Interviewer: The target is a Ruminococcus protein containing a sporulation initiation factor Spo0A C-terminal domain, and the binder is a nanobody. Both are numbered sequentially along the chains shown.

Target sequence: MKNIIKEAAKQNNVSVKEVHREIGAAIDEGMKCTDPYAIEFWKQFGGKKPTVEQFLKALSACVSSEISKA

Starting nanobody: QVQLVESGGGLVQAGGSLRLSCAASGSILLPYNMGWYRQAPGKERELVAAINLEDTTAYADSVKGRFTISRDNAKNTVYLQMNSLKPEDTAVYYCNFKTLSRFGGGVVAYDYWGKGTPVTVSS

In silico complex, binder last:
Amino acid sequence: MKNIIKEAAKQNNVSVKEVHREIGAAIDEGMKCTDPYAIEFWKQFGGKKPTVEQFLKALSACVSSEISKA
Amino acid sequence: QVQLVESGGGLVQAGGSLRLSCAASGSILLPYNMGWYRQAPGKERELVAAINLEDTTAYADSVKGRFTISRDNAKNTVYLQMNSLKPEDTAVYYCNFKTLSRFGGGVVAYDYWGKGTPVTVSS
Repeated sequence: MKNIIKEAAKQNNVSVKEVHREIGAAIDEGMKCTDPYAIEFWKQFGGKKPTVEQFLKALSACVSSEISKA
Repeated sequence: QVQLVESGGGLVQAGGSLRLSCAASGSILLPYNMGWYRQAPGKERELVAAINLEDTTAYADSVKGRFTISRDNAKNTVYLQMNSLKPEDTAVYYCNFKTLSRFGGGVVAYDYWGKGTPVTVSS
């Protein structure tokens, strides 16, 4: 996770601290969302704000190896 | 404002190989999921392969062992190596990027799609 944030910072010509802050702010705003799908996503963190690293891992965990059976 | 450009499609004989590329142009803060989908005439679009920001991969059963997804993060590019091609692989192949991107004063999750690259496998 740390290398991923460093690469994002490099590619966007911003500091690692700024990338971390921007994603943290997006987490804060997402946790205020009243959409039922969003509420379900945030439940996995037990009502606590995840770290940026925990959030990115959760977003990436949606990679599926299964395809709907016909 | 991100655009995805697929390349590498075309006509190939069964048993042959193709390598698809998909390059993202524009500003992406962080791609967290990338993938390839395909749609044959008269069928629904289906997932072929996906890769996440930790390089965890997923494949459709019909392509396991024949197709390999990879990426070059420095170039915001995802690849699909397609080996041992079969006529059943004939379809339009679409790339997909799920990103965190700056928009409207904050960071937002976005879902971008390419226009598609046709692949025809002749018997």

What is the site like?

Designer: It is mostly helical. The target offers hydrophobic residues such as I4, V19, I23, L56, L59, V63 and I67, alongside polar Q11, N12, E22 and S60. All structures here are computed, and every outcome comes from comparing predictions, with nothing measured. Each trial mutates the incumbent, the best nanobody so far.

Interviewer: The first trial changes N to W at position 52 and A to H at position 58. What happens?

Designer: It ranks far lower, with no reliable pose. In CDR2, N52 lies against target S60 and V63 and hydrogen-bonds to the S60 backbone, while A58 grazes target V63 and S64. Either new ring might crowd that helix.

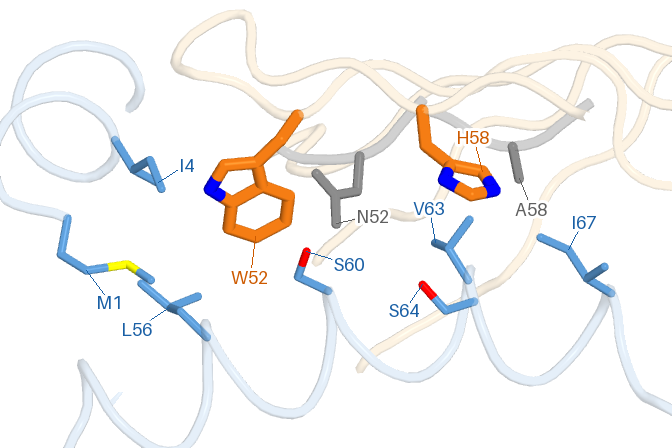
N to W at 52 and A to H at 58 near target S60, V63 and S64, with old side chains gray, new ones orange and target residues blue. In every panel, a dashed line is a polar contact in that particular model; the discussion ignores those that don't recur across predictions.

Interviewer: What about L to R at position 29 with L to Y at position 53?

Designer: A large predicted loss, and the binder's placement becomes uncertain. L29 in CDR1 rests on target N12 and V19, and L53 in CDR2 on target M1, I4 and S60. These partly greasy surfaces may suit leucine better than a charge or a broad ring.

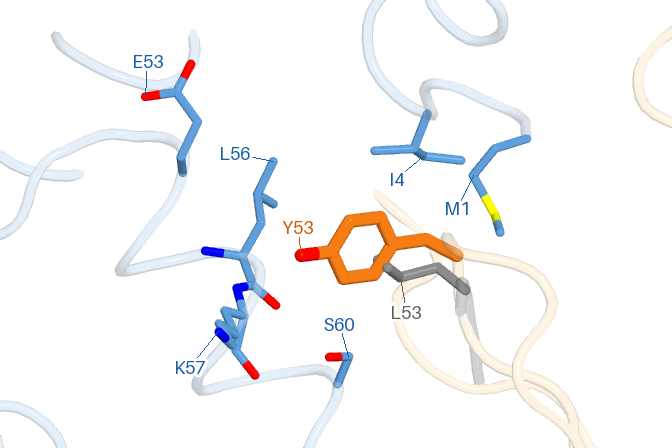
L to Y at 53, with target M1, I4, L56 and S60.

Interviewer: Next is A to N at position 58 and L to M at position 100.

Designer: That ranks lower, again without a dependable pose. L100 in CDR3 nestles against target I23, F55 and L59. Flexible methionine may fill that hydrophobic patch less well, but asparagine at the interface's edge could equally be responsible.

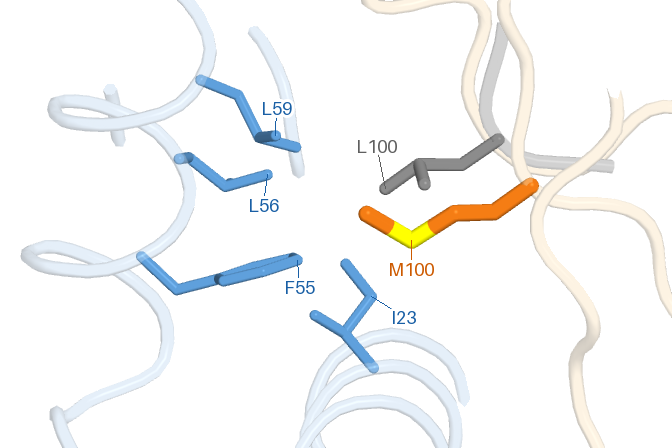
L to M at 100, with target I23, F55, L56 and L59.

Interviewer: And G to K at position 106 with Y to Q at position 110?

Designer: Predicted binding is improved, and this becomes the incumbent. Neither CDR3 position touches the target consistently, before or after. Binder A58 gains contact with target I67, but the contacts don't really explain the result.

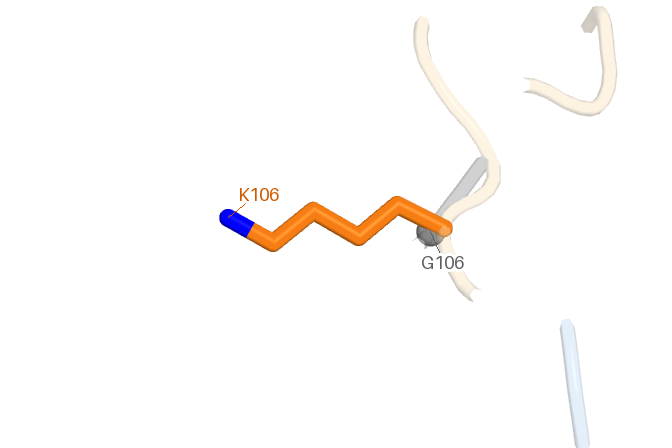
G to K at 106, with no target residue close enough to draw.

Interviewer: How does L to M at position 30 fare with N to L at position 52?

Designer: Predicted binding is essentially unchanged, so the incumbent stays. M30 keeps the leucine's contacts with target I4, A8 and L56 and adds I5, while position 52 moves from target S60 to V63. Hydrogen bonds appear to target N12 and S60, but one to Q11 goes, as does binder L100's contact with F55. The changes may cancel out.

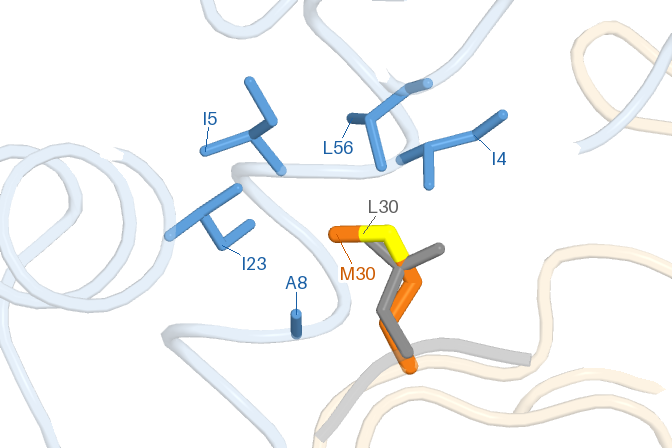
L to M at 30, with target I4, I5, A8 and L56.

Interviewer: Then L to K at position 29 and A to F at position 58?

Designer: The pair comes out far behind in the prediction, with no settled pose. In the incumbent, L29 touches target N12, V19 and I23, and A58 touches target I67. Burying lysine's charge could be costly, as could fitting a ring into alanine's space.

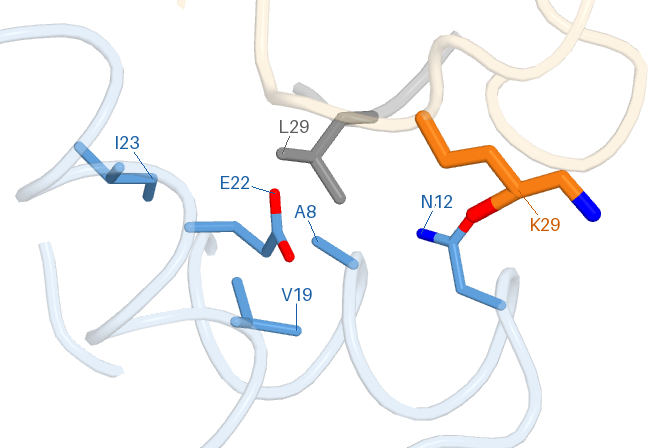
L to K at 29, with target N12, V19 and I23.

Interviewer: What of L to A at position 29 and Y to F at position 32?

Designer: Predicted binding is sharply reduced, and the docking is unresolved. Alanine probably cannot reach across target V19 and I23 as leucine does. Y32 in CDR1, which leans on target L59, loses only its hydroxyl, though that may matter too.

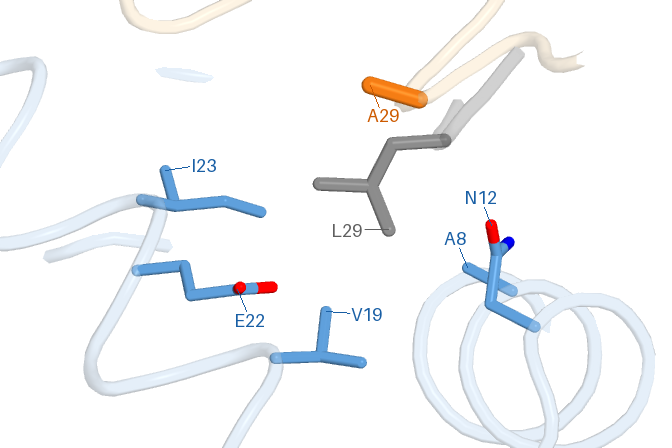
L to A at 29, laid onto the earlier design's pose, with target N12, V19 and I23.

Interviewer: Now L to I at position 30, N to R at position 52 and F to V at position 103.

Designer: This ranks higher, and all three are carried forward. I30 still contacts target I4, A8 and L56, R52 still lies on target S60, and position 103 in CDR3 still has no lasting contact. Binder E54 gains a hydrogen bond to the backbone of target M1, while L29 loses target I23 and A74 its bond to target Q11. No single mutation can claim the gain.

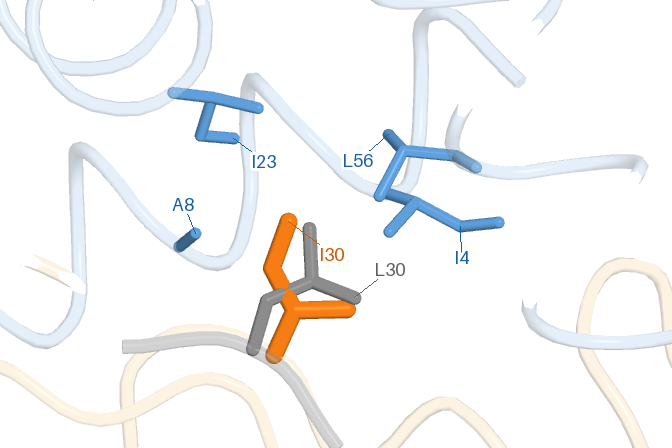
L to I at 30, with target I4, A8, I23 and L56.

Interviewer: What follows from S to L at position 27 and R to I at position 102?

Designer: A steep predicted loss, leaving no trustworthy pose. S27 in CDR1 only brushes target N12, but R102 in CDR3 forms a salt bridge with target E22. Isoleucine cannot pair with that charge, which is a plausible cause.

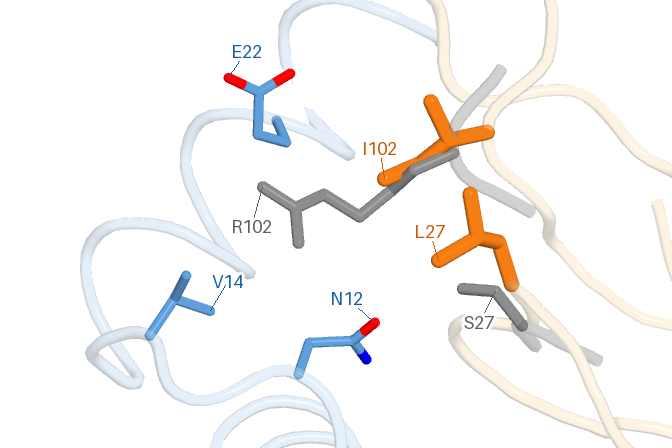
R to I at 102 and S to L at 27, with target N12, V14 and E22.

Interviewer: And L to F at position 100 with V to I at position 107?

Designer: It ranks much lower. F100 adds target F55 and L56 to the leucine's I23 and L59, and I107 in CDR3 keeps target E22 but trades A26 for V19. Meanwhile binder L29 loses target V19, I30 loses target I4, and R102 switches its salt bridge from target E22 to E18. The extra bulk seems to displace useful contacts.

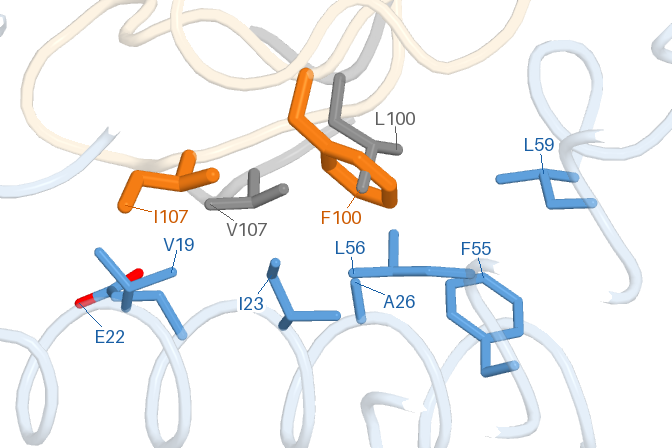
L to F at 100 and V to I at 107, with target V19, E22, A26, F55 and L59.

Interviewer: How about I to T at position 28 and L to K at position 29?

Designer: Predicted binding drops heavily, and no clear pose emerges. I28 in CDR1 bonds to target N12 through its backbone, which threonine could in principle also do. Suspicion therefore leans toward lysine, replacing a leucine that touches target A8, N12 and V19.

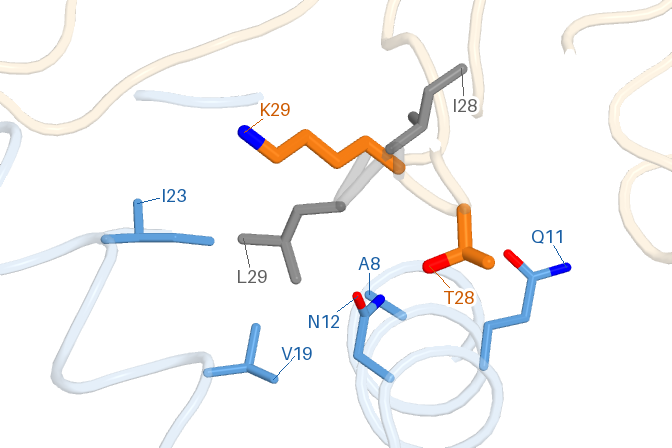
L to K at 29 and I to T at 28, laid onto the earlier design's pose, with target A8, N12 and V19.

Interviewer: At the same positions, what about I to H at 28 and L to T at 29?

Designer: Those also finish far behind in the prediction, without a credible pose. Threonine is uncharged, but shorter and more polar than leucine, so it may cover target A8 and V19 poorly. Histidine might also disturb the backbone bond to target N12.

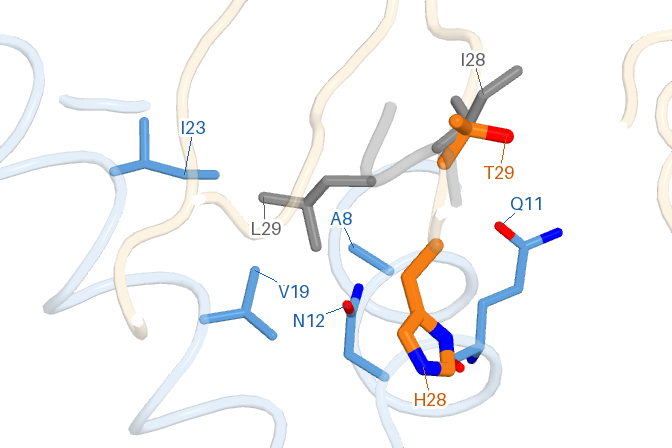
L to T at 29 and I to H at 28, with target A8, N12 and V19.

Interviewer: Next, N to F at position 33 and L to H at position 53.

Designer: Predicted binding is reduced. N33 in CDR1 only skims the target, whereas F33 presses on target V63 and I67. H53 keeps target M1, I4 and L56, but a different hydrogen bond to target S60 replaces leucine's packing and backbone bond there. Binder E54 also loses its bond to target M1. The added hydrophobic contact apparently doesn't compensate.

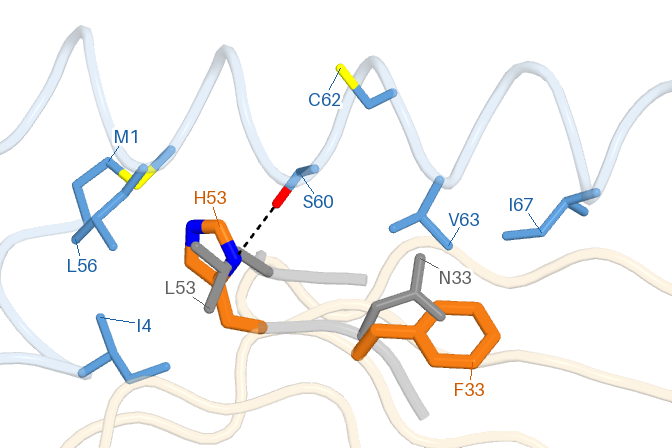
L to H at 53 and N to F at 33, with target M1, S60, V63 and I67.

Interviewer: What does L to I at position 29 do with E to M at position 54?

Designer: It ranks far lower, and the pose is in doubt. Isoleucine is hydrophobic but branches nearer the backbone, so it may fit target A8 and V19 differently. In CDR2, methionine cannot reproduce E54's hydrogen bond to the backbone of target M1.

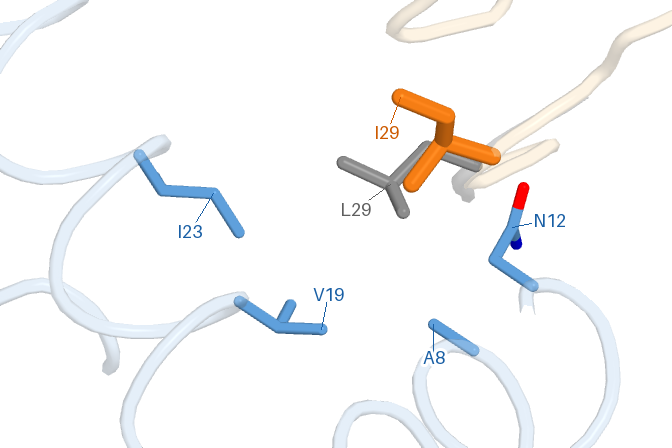
L to I at 29, laid onto the earlier design's pose, with target A8, N12 and V19.

Interviewer: And N to W at position 33 with E to V at position 54?

Designer: Another large predicted loss, with no firm placement. Valine also lacks a polar group for target M1, and tryptophan may be too big where N33 sits beside target S60, C62 and V63.

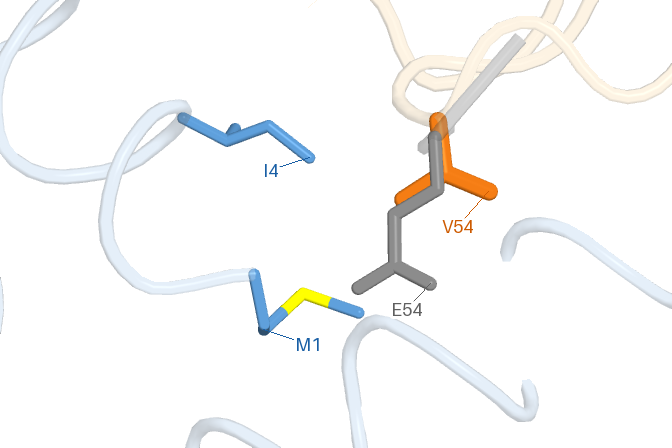
E to V at 54, laid onto the earlier design's pose, with target M1 and I4.

Interviewer: Then Y to L at position 32 and R to G at position 52?

Designer: This comes out ahead in the prediction and becomes the incumbent. L32 preserves the contact with target L59 and the backbone bond to target S60, while G52 hardly meets S60. Binder S27 now hydrogen-bonds to target N12, and L29 and I30 reach target I23, giving up N12 and A8 respectively. E54 loses its bond to target M1, so that bond looks dispensable. Smaller side chains may let CDR1 settle better.

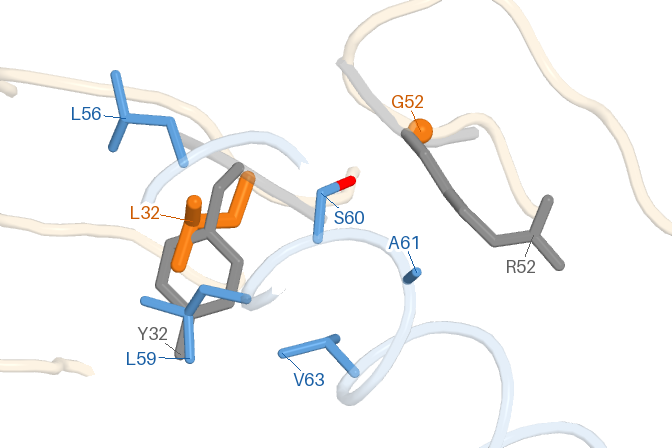
Y to L at 32 and R to G at 52, with target L59, S60 and V63.

Interviewer: What about I to L at position 30 and E to D at position 54?

Designer: Predicted binding is greatly reduced, conservative as both mutations are. L30 trades target I23 for A8, and D54 loses the glutamate's faint contact with target M1 and K57. Binder L29 lets go of target A8 and I23, and S27 of target N12. New contacts form, including binder L100 on target I23, but they seem not to offset the shift in CDR1.

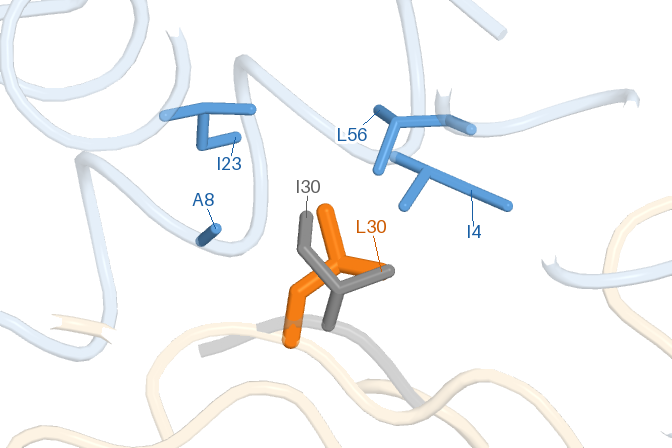
I to L at 30, with target I4, A8, I23 and L56.

Interviewer: And N to E at position 33 with L to F at position 53?

Designer: That ranks much lower. In this incumbent, N33 touches target V63 and I67 and hydrogen-bonds to S64, whereas E33 keeps only V63. F53 gains target K57 but loses M1 and the backbone bond to S60. Binder L32 loses its bond to target S60 too, and R102 its packing on target E22, suggesting a wider disturbance.

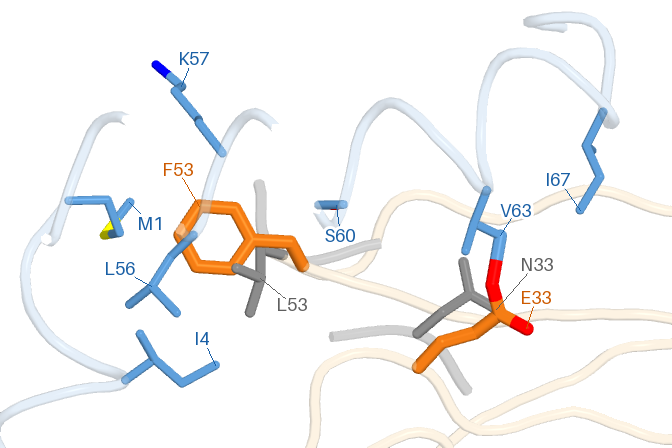
L to F at 53 and N to E at 33, with target M1, K57, S60 and V63.

Interviewer: How about L to K at position 32, N to Y at position 33 and K to H at position 106?

Designer: The predicted loss is large, with no convincing pose. Lysine would put a charge beside hydrophobic target L59, and tyrosine may not fit where N33 bonds to target S64. K106 has no stable contact, so its part is unclear.

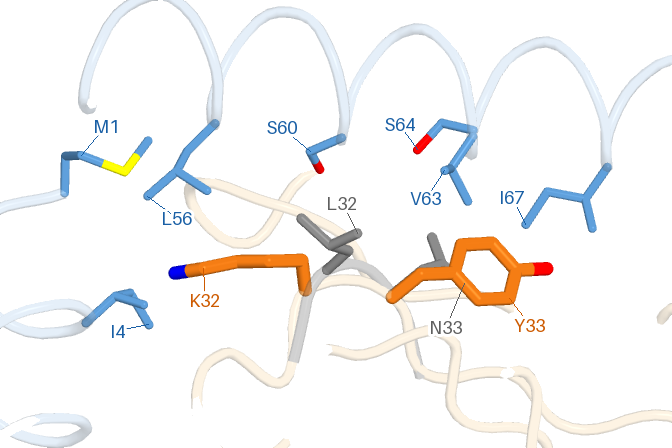
N to Y at 33 and L to K at 32, laid onto the earlier design's pose, with target S60, V63, S64 and I67.

Interviewer: Which design is best overall?

Designer: The one combining I30, L32, G52, V103, K106 and Q110. It ranks far higher than the start, and its predicted interface is confident.

Final nanobody: QVQLVESGGGLVQAGGSLRLSCAASGSILIPLNMGWYRQAPGKERELVAAIGLEDTTAYADSVKGRFTISRDNAKNTVYLQMNSLKPEDTAVYYCNFKTLSRVGGKVVAQDYWGKGTPVTVSS

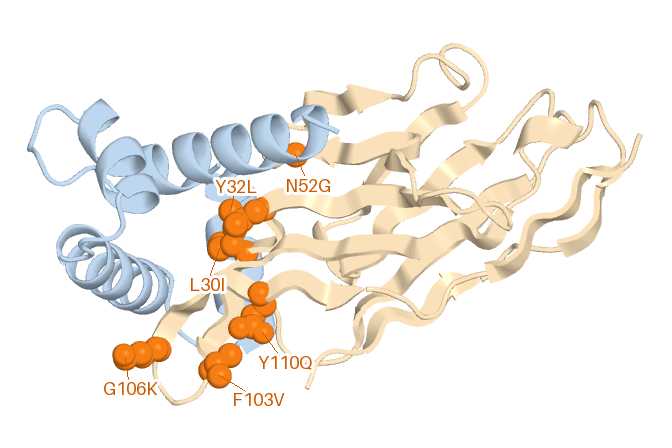
The final complex, with the target pale blue, the binder pale orange and side chains that differ from the start as orange spheres.

Interviewer: So what does this target want from a binder?

Designer: The predictions favor medium-sized aliphatic side chains on its hydrophobic face: binder L29 on target A8 and I23, I30 on I4, I23 and L56, L32 and L100 on L59, L53 on M1, I4 and L56, and V107 by A26.

Around them, they favor polar partners. Binder R102 pairs with target E22, N33 with S64, and S27 and the I28 backbone with N12. The backbones of binder L32 and L53 bond to target S60, while framework N73, A74 and N76 bond to target Q11. Binder K98 also lies against target V63 and I67. Position 52 tolerates varied side chains, with glycine in the best design.

In the binder, the predictions discourage replacing L29, N33 or E54, putting rings at 53, 58 or 100, placing a charge at 32 and removing the one at 102. Since mutations always come in groups here, each of these preferences is an inference.